# Interface edits in a nanobody designed against an IS200-like transposase

The nanobody covers a mostly helical surface of an IS200-like transposase from Pseudomonadota, where leucine and isoleucine side chains lie among acidic residues and beside a short loop. All structures and binding effects described here are predicted by computation, and none has been measured.

Target sequence: MPRKPRVVSAGQPHHLIQRGNNRQNIFNLPKDYNYFLQKLYEASFEHDCEVHAYVLMTNHTHMLVTPKNQEDLAKMMRKLGTSYVSYFNYNYERTGSLLEGRYKSAIISDDLYFLICMRYIELNPVRAHISKHPSDYEWSSYHANAMGQKSTIITPHPLFLSLANNEEERYELYKDLFSIPLSKKDIKRILSS

Starting nanobody: QVQLQESGGGLVQAGGSLRLSCTASGRTDRIRLDGWFRQAPGKDREFVAAILRNGRTFDNAGSVKGRFTISRDNAKNTVYLQMNSLKPEDTAVYYCAALVGRASGGGPSNFYWGQGTQVTVSS

Backbone model:
């Protein structure tokens, strides 16, 4: 049977998950993370996608992205994947597929769920026991969204900007949101859509 | 530390309305967010609605779909949940919750719960 078309809504944020085949590492060295981030910037700019949050884990990625047009999300992900897989295969003398199947995509349809997704993404290193605090992990958007570090990749979503009237209050509120417990239902919703 | 006390629960017929109240006491000056959650028997606690210090509100569009409105009276340190067009599936214990921000000295933020108030919607 043909695969079902992926449901994409232009102008709405999407939670994207991309994994390595057989849970293999897709990042080995800092240069691999930096190359992926460079290509993420280029692909998102080329295909009119706004990236609101990300985390690069050793064997998978999470991103929160809003496409301008319905086709832009798929175009961005294809460009990013092609560019990164070519780099990885060349540098590690591999052939074949690095990434598992199609990336997973879920539309974010309400305001609190958007904030929960941002939080979920940036907490992943803590949940995976790689770090004790989100600020201790270099390969996420936490430093931009919670600490105000400049990022060429991150475009803050209007909902995030509306959390407070000034930047300092917004960063502090966003950090405080990390104390809200995630329920099993919220986690399942984020992962399955 | 913050103490939260809910009131206004009870029995109501389907299609009816109730207003829940939650009064906060203690160190309320650092409350960043007030919210309502609910838990039906045998189910996980579910988010219902929240309100930020700046007045911005959020609701669970999937389950309450604009039927519930959260509001706050800052002078009374009281948060309200106006529940309209109630359905039997809204039957649950409703919990008030508050997110207290980090102290200036770097202590952790904390999420506090009230004791809960029962809402029962009969057909």
């Amino acid at each position: 049977m043909p695969r079902k078309p992926r449901v994409v809504s232009a102008g709405q944020p999407h939670h994207l998950i991309q994994r390595g085949n057989n849970r293999q590492n897709i990042f080995n060295l800092p240069k691999d993370y930096n190359y992926f981030l460079q290509k993420l910037y280029e692909a998102s700019f080329e295909h009119d996608c706004e990236v609101h949050a990300y985390v690069l884990m050793t064997n998978h990625t999470h991103m929160l992205v809003t496409p301008k047009n319905q086709e832009d999300l798929a175009k961005m992900m294809r460009k990013l994947g092609t560019s990164y897989v070519s780099y990885f295969n060349y540098n590690y003398e591999r052939t074949g597929s690095l990434l598992e199947g199609r990336y997973k995509s879920a539309i974010i349809s309400d305001d609190l769920y958007f904030l929960i997704c941002m939080r979920y993404i940036e907490l992943n290193p803590v949940r995976a026991h790689i770090s004790k605090h989100p600020s201790d992990y270099e390969w996420s958007s936490y430093h931009a969204n919670a600490m105000g570090q400049k990022s060429t990749i991150i475009t803050p979503h209007p909902l995030f900007l509306s959390l407070a009237n000034n930047e300092e209050e917004r960063y502090e509120l966003y950090k405080d949101l990390f104390s809200i417990p995630l329920s099993k239902k919220d986690i399942k919703r984020i992962l399955s859509s | 530390q913050v103490q939260l006390q809910e009131s206004g629960g009870g029995l109501v017929q389907a299609g009816g309305s109730l207003r829940l109240s939650c009064t906060a006491s203690g160190r309320t000056d650092r409350i960043r967010l007030d919210g309502w959650f609910r838990q039906a028997p045998g189910k996980d606690r579910e988010f219902v609605a929240a309100i930020l210090r700046n007045g911005r509100t959020f609701d669970n569009a999937g389950s309450v779909k604009g039927r519930f409105t959260i509001s706050r009276d800052n002078a009374k340190n009281t948060v309200y949940l106006q529940m309209n067009s109630l359905k039997p599936e809204d039957t649950a214990v409703y919990y008030c919750a508050a997110l207290v921000g980090r102290a200036s000295g770097g202590g952790p933020s904390n999420f506090y719960w009230g004791q809960g108030t029962q809402v029962t919607v009969s057909s």

Residues are numbered sequentially along each chain, not by an antibody scheme. At the start, R32 in CDR1 forms a salt bridge with target D176. In CDR2, L52 and F58 rest on target leucines, N54 hydrogen-bonds to the target backbone, and R56 pairs with target D111. In CDR3, L99, S109 and F111 cover the target between D176 and P181. Each round edits the incumbent, the best design up to that point.

Round 1. L33->E with G101->W is predicted to be strongly unfavorable for binding. In the incumbent, L33 only grazes target L177, and G101 target D176. The variant cannot be placed reliably on the target. A carboxylate beside a leucine, or a bulky ring replacing glycine, could be responsible. Neither edit is kept.

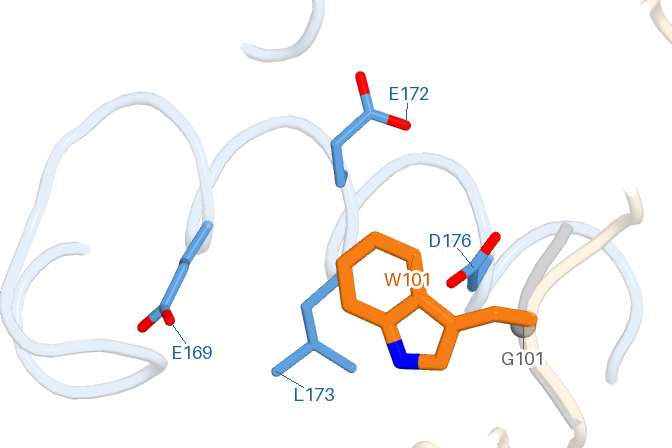
G101->W overlaid on the incumbent's pose, with the old residue gray, the new side chain orange, and target E169, E172, L173 and D176 blue. Here and below, any dashes link polar atoms that lie close in one sampled model; only those that persist from model to model count as bonds in the text.

Round 2. R102->Q with F111->L is expected to weaken binding greatly. R102 has only marginal contact with target D176, whereas F111 lies against target I180 and P181. No dependable pose emerges for the variant. Leucine may cover that loop less well than a ring, although losing a positive charge near an aspartate could also matter. The incumbent stands.

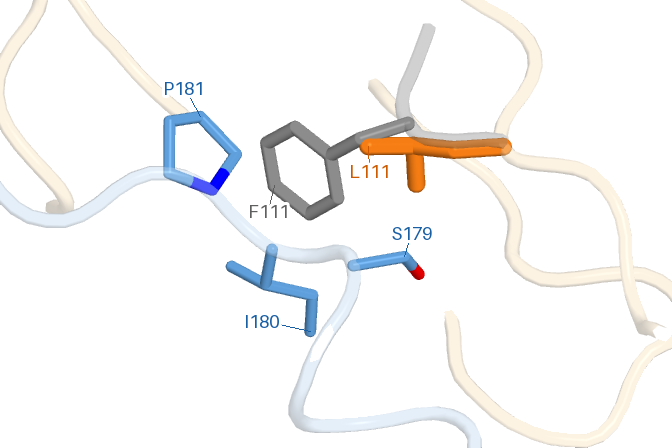
F111->L beside target S179, I180 and P181.

Round 3. By the model's reckoning, the L33->I, F111->W variant is a stronger binder than the incumbent. Where L33 grazes target L177, I33 packs against target D176 and I180. W111 keeps the contacts with target I180 and P181, adds target S179, and hydrogen-bonds to that serine's backbone, something an indole NH can do and a phenyl ring cannot. The pose shifts: framework F37, E46 and F47 gain target P181, R189 and I180 respectively, while R32, L52 and N54 give up contacts with target L173, L163 and S162. Either edit may supply the gain, and both are carried forward.

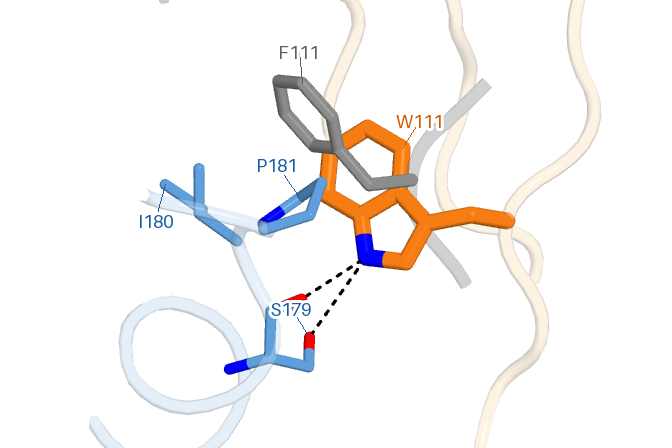
F111->W beside target S179, I180 and P181.

Round 4. Under I33->L, A103->K and W111->F, predicted binding is impaired. L33 merely brushes target L177 and I180, F111 lacks the hydrogen bond to target S179, and the pose shifts to recover several starting contacts. Binder position 103 makes no consistent contact as either residue, so the loss probably comes from undoing round 3. The incumbent retains I33 and W111.

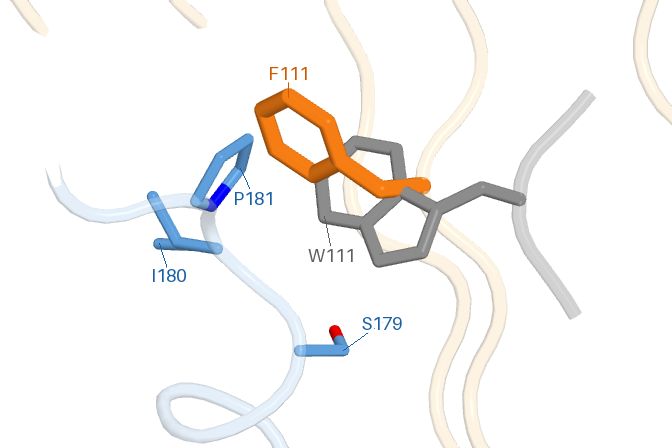
W111->F beside target S179, I180 and P181.

Round 5. After F58->Y, L99->N and W111->G, modelled binding is sharply reduced. In the incumbent, F58 sits on target L112 and L115, L99 on target D176, and W111 on the target from S179 to P181. The variant has no credible placement and is discarded. Removing the indole while making two other contacts more polar plausibly strips away too much nonpolar surface.

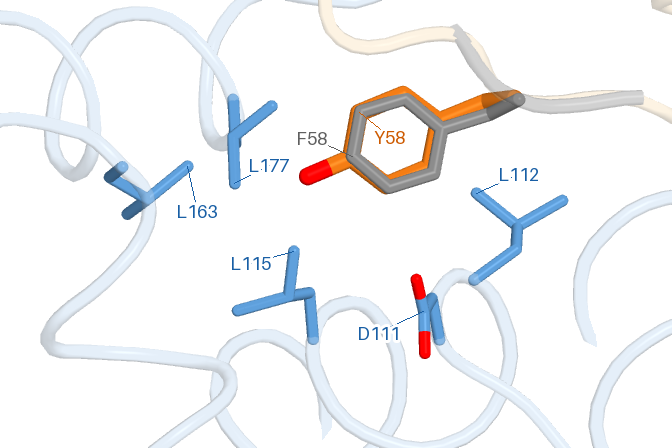
F58->Y overlaid on the incumbent's pose, with target D111, L112, L115, L163 and L177.

Round 6. If the binder is edited by L99->I and G107->A, it is predicted to bind much less strongly. I99 meets target D176 as L99 does, and binder position 107 has no stable contact either way. N54 and S109 gain hydrogen bonds to target S162 and D176, but framework E46 and F47 lose their hold on target R189, L182 and D186. Contacts at the edited sites do not explain so large a drop. The edits are dropped.

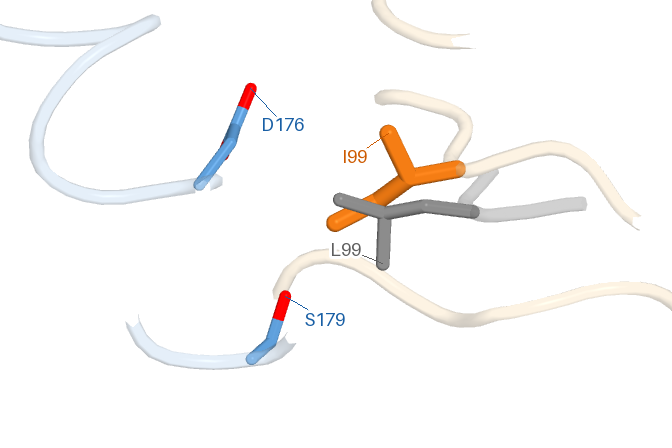
L99->I beside target D176 and S179.

Round 7. G101->A with S109->P is computed to be neutral for binding. Neither G101 nor A101 engages the target steadily, and P109 skims target D176 just as S109 does. There seems to be little to lose at either site in this pose. The incumbent is unchanged.

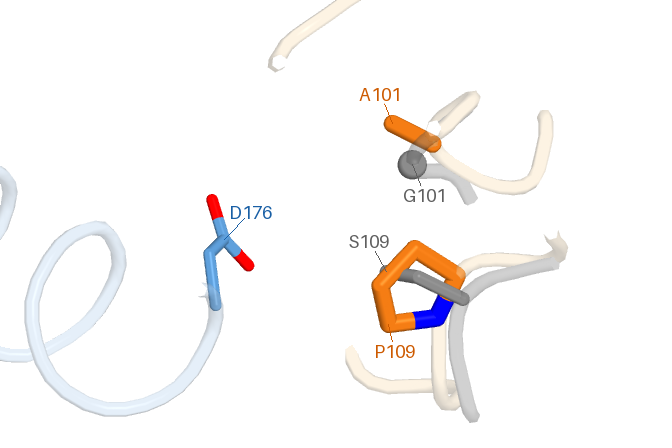
S109->P and G101->A with target D176.

Round 8. Together, R53->K, N54->E and R56->G are expected to weaken binding greatly. R53 forms a salt bridge with target E169, which K53 scarcely reaches. N54 hydrogen-bonds to the backbone of target L163, whereas E54 rests on target A164 with its charge close to target E169. G56 offers nothing in place of the arginine's bonds to target D111 and S162. Lost pairings and added repulsion probably combine, and the variant is set aside.

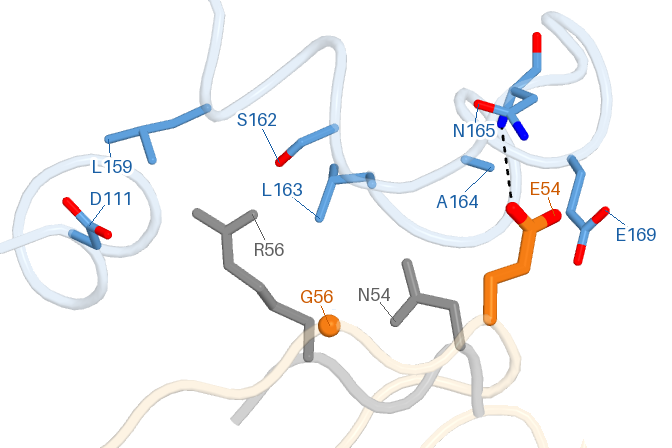
N54->E and R56->G with target D111, L159, S162, L163, A164, N165 and E169.

Round 9. By the model's reckoning, the N54->E, F58->E variant is a far weaker binder than the incumbent. It replaces the amide bonded to target L163 and the ring lying on target L112 and L115, and it yields no trustworthy pose. Carboxylates are likely a poor match for leucines flanked by acidic residues. Neither edit is kept.

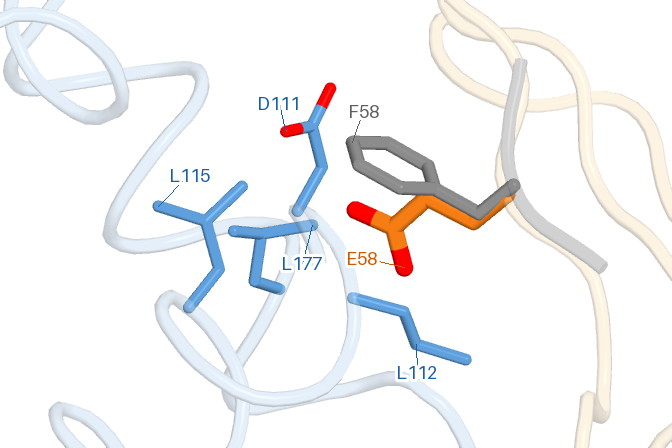
F58->E overlaid on the incumbent's pose, with target D111, L112, L115 and L177.

Round 10. Under L52->Y and R56->V, predicted binding is impaired. L52 lightly touches target L163 and L177, while Y52 packs against target L163 and L173 and hydrogen-bonds to the latter's backbone. V56, however, loses the arginine's bonds to target D111 and S162 and only grazes the surface. Elsewhere, F58 trades target L115 for I180, and A61 gains target Y113. The losses apparently outweigh the new contacts, and the incumbent stands.

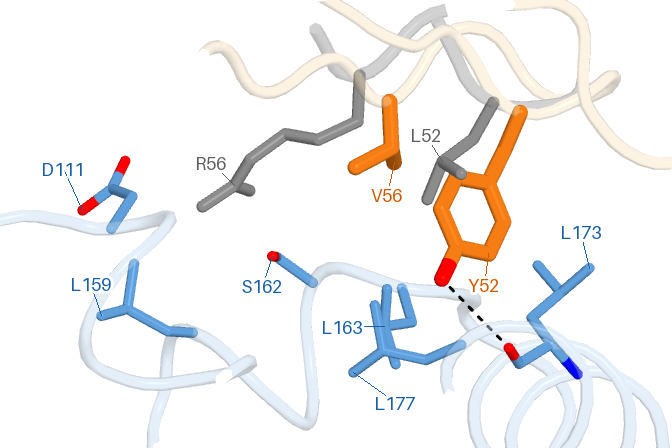
L52->Y and R56->V with target D111, L159, S162, L163, L173 and L177.

Round 11. After L52->F, R53->P and F58->V, modelled binding is sharply reduced. The edits enlarge a marginal contact at L52, remove the R53 salt bridge to target E169, and shrink the side chain covering target L112 and L115. Proline may also distort CDR2. Without a reliable pose the cause stays open, and the variant is discarded.

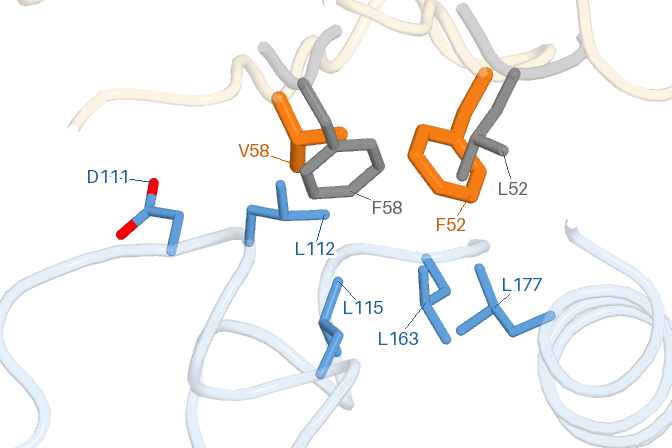
F58->V and L52->F with target D111, L112, L115, L163 and L177.

Round 12. If the binder is edited by R32->W, F58->L and L99->K, it is predicted to bind much less strongly. In the incumbent, R32 and L99 both contact target D176, the arginine through a salt bridge, and F58 covers target L112 and L115. The variant finds no convincing placement. Crowding around the aspartate or poorer coverage of the leucines could contribute. The edits are dropped.

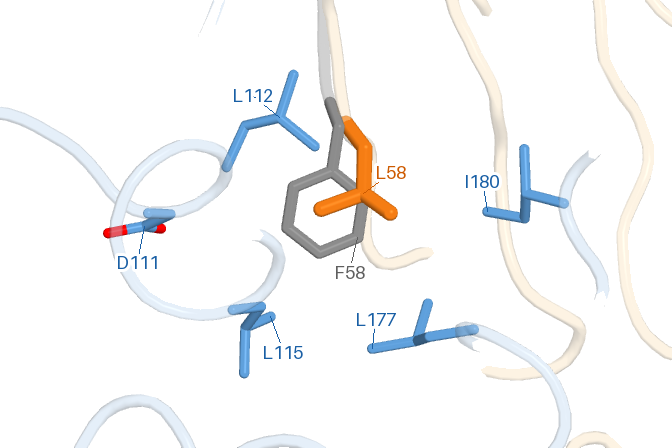
F58->L overlaid on the incumbent's pose, with target D111, L112, L115, L177 and I180.

Round 13. The combination of R32->N, R56->I and L99->I is predicted to be strongly favorable for binding. N32 replaces the salt bridge to target D176 with hydrogen bonds to target E172 and D176, and also touches target L173. I56 exchanges the bonds to target D111 and S162 for packing against target L115. I99 stays on target D176. The pose shifts, bringing I33 onto target L173 and L177 and F47 onto target P181, while some framework contacts lapse, including the E46 salt bridge to target R189. Shorter side chains may let the loops settle onto the target's leucines. No single edit can be credited, especially since L99->I also appears in the much weaker variant of round 6. All three are carried forward.

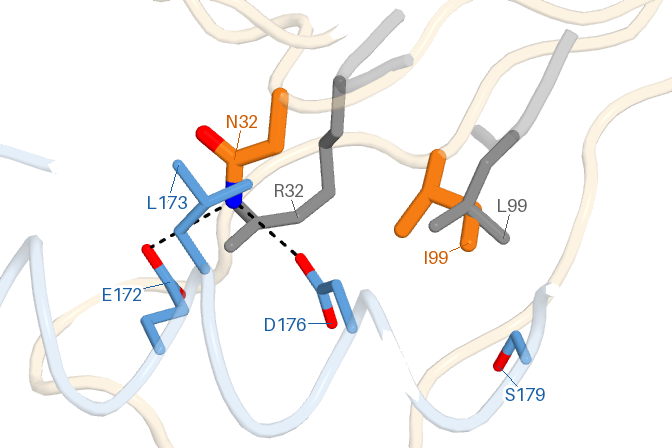
R32->N and L99->I with target E172, L173, D176 and S179.

Round 14. Together, G101->A, G105->P and S109->P are expected to weaken binding. Binder position 101 grazes target E172 before and after, and position 105 has no steady partner. In this incumbent, S109 hydrogen-bonds to target D176, whereas P109 only brushes target S179. A50 and F58 also lose target I180. Proline cannot donate a hydrogen bond, which may explain a cost absent in round 7, where S109 has no such bond to lose. The incumbent stands.

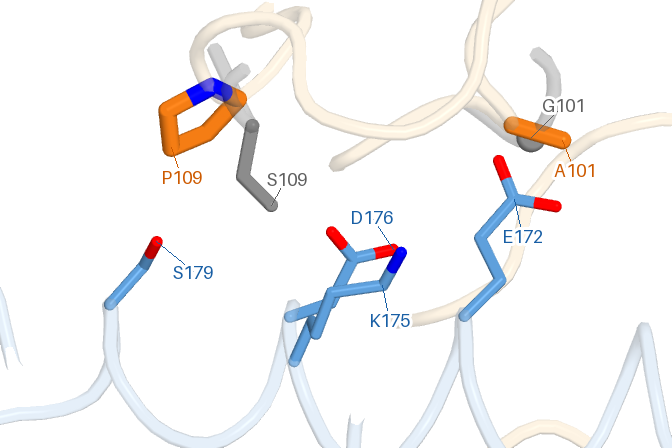
S109->P and G101->A with target E172, K175, D176 and S179.

Round 15. By the model's reckoning, the G101->A, P108->E variant is about as good a binder as the incumbent. A101 keeps the glycine's faint contact with target E172, and neither P108 nor E108 holds the target. The new charge is probably tolerated because it lies outside the interface. The edits are not adopted.

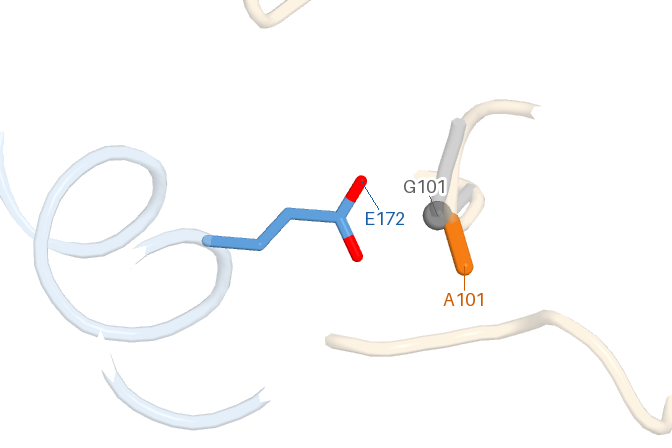
G101->A beside target E172.

Round 16. Under I33->L and G101->R, predicted binding is severely impaired. I33 contacts target L173, D176, L177 and I180, of which L33 keeps only the last. R101 merely grazes target E172 and gains no salt bridge. The pose shifts, and F58, A61 and I99 lose target I116, K185 and D176 respectively. In line with rounds 3 and 4, the beta-branched isoleucine appears to fit better than its isomer, though the arginine may share the blame. Neither edit is kept.

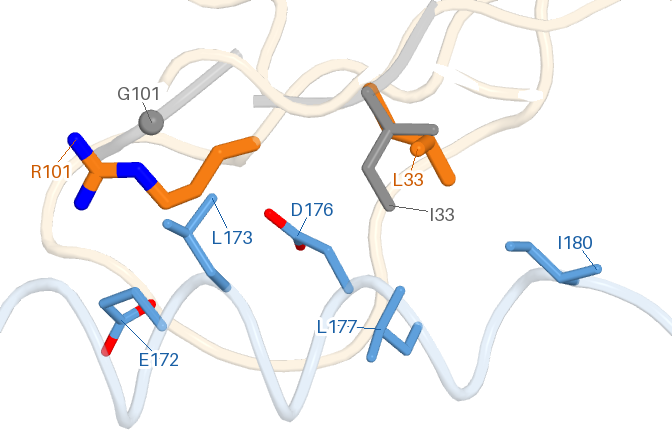
I33->L and G101->R with target E172, L173, D176, L177 and I180.

Round 17. After L52->R, F58->N and G101->A, modelled binding is sharply reduced. In the incumbent, L52 rests on target L177, and F58 spans target L112, L115, I116, L177 and I180. The variant cannot be positioned with confidence. Since the peripheral G101->A is tolerated in rounds 7 and 15, the likely cause is placing charged and polar groups on this hydrophobic patch. The variant is discarded.

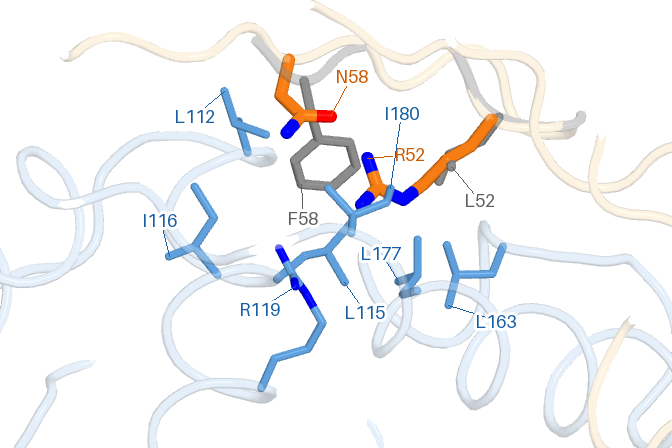
F58->N and L52->R overlaid on the incumbent's pose, with target L112, L115, I116, R119, L163, L177 and I180.

Round 18. If the binder is edited by G105->P and S109->P, it is predicted to bind much less strongly. P105 adds only a glancing contact with target K175, and P109 again forfeits the hydrogen bond to target D176. N54 gains packing against target L163, but R102 loses its packing against target E172. Two prolines may constrain CDR3 unfavorably, although the contacts do not clearly explain why the loss exceeds that of round 14. The incumbent stands.

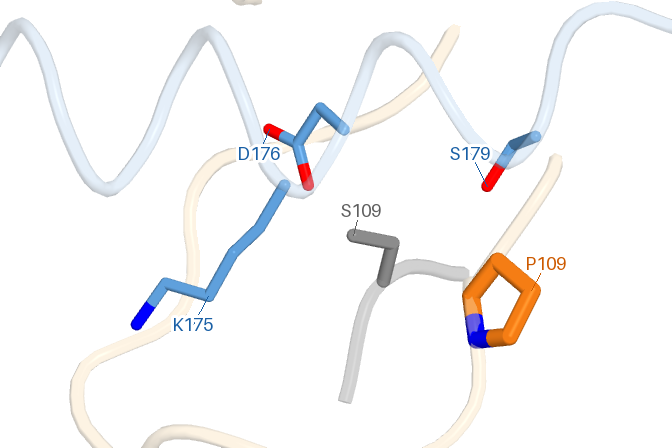
S109->P beside target K175, D176 and S179.

The best design overall is that of round 13, which differs from the start by R32->N, L33->I, R56->I, L99->I and F111->W. Its interface is modelled with confidence, and it is predicted to bind far better than the starting nanobody.

Final sequence: QVQLQESGGGLVQAGGSLRLSCTASGRTDRINIDGWFRQAPGKDREFVAAILRNGITFDNAGSVKGRFTISRDNAKNTVYLQMNSLKPEDTAVYYCAAIVGRASGGGPSNWYWGQGTQVTVSS

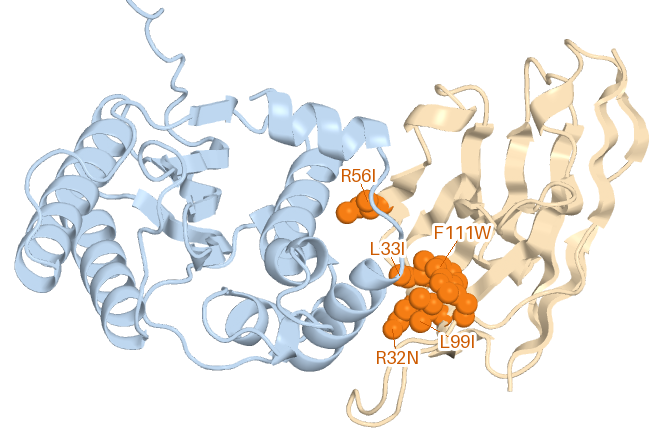
The final complex, with the target pale blue, the binder pale orange, and side chains that differ from the start as orange spheres.

The predictions favor a binder that covers the target's hydrophobic patch (L112, L115, I116, L173, L177 and I180) with closely fitting nonpolar side chains. Isoleucine at binder position 33 and phenylalanine at 58 carry this core, supported by binder F47, A50, L52 and I56. Beside it, they favor a large aromatic residue at binder position 111, preferably tryptophan, and an aliphatic one at 99. The target's acidic E172 and D176 are best met by hydrogen-bond donors and a positive charge, supplied by binder N32, S109 and R102, while binder N54 bonds to the target backbone. Salt bridges from binder positions 32 and 56 appear dispensable when hydrogen bonds and packing replace them.

The predictions argue against replacing binder F58, shrinking the ring at 111, returning to leucine at 33, placing glutamate at 33 or 54, putting polar residues at 99, and using proline at 109 where serine bonds to the target. Because every round combines edits, these preferences for individual positions remain inferences.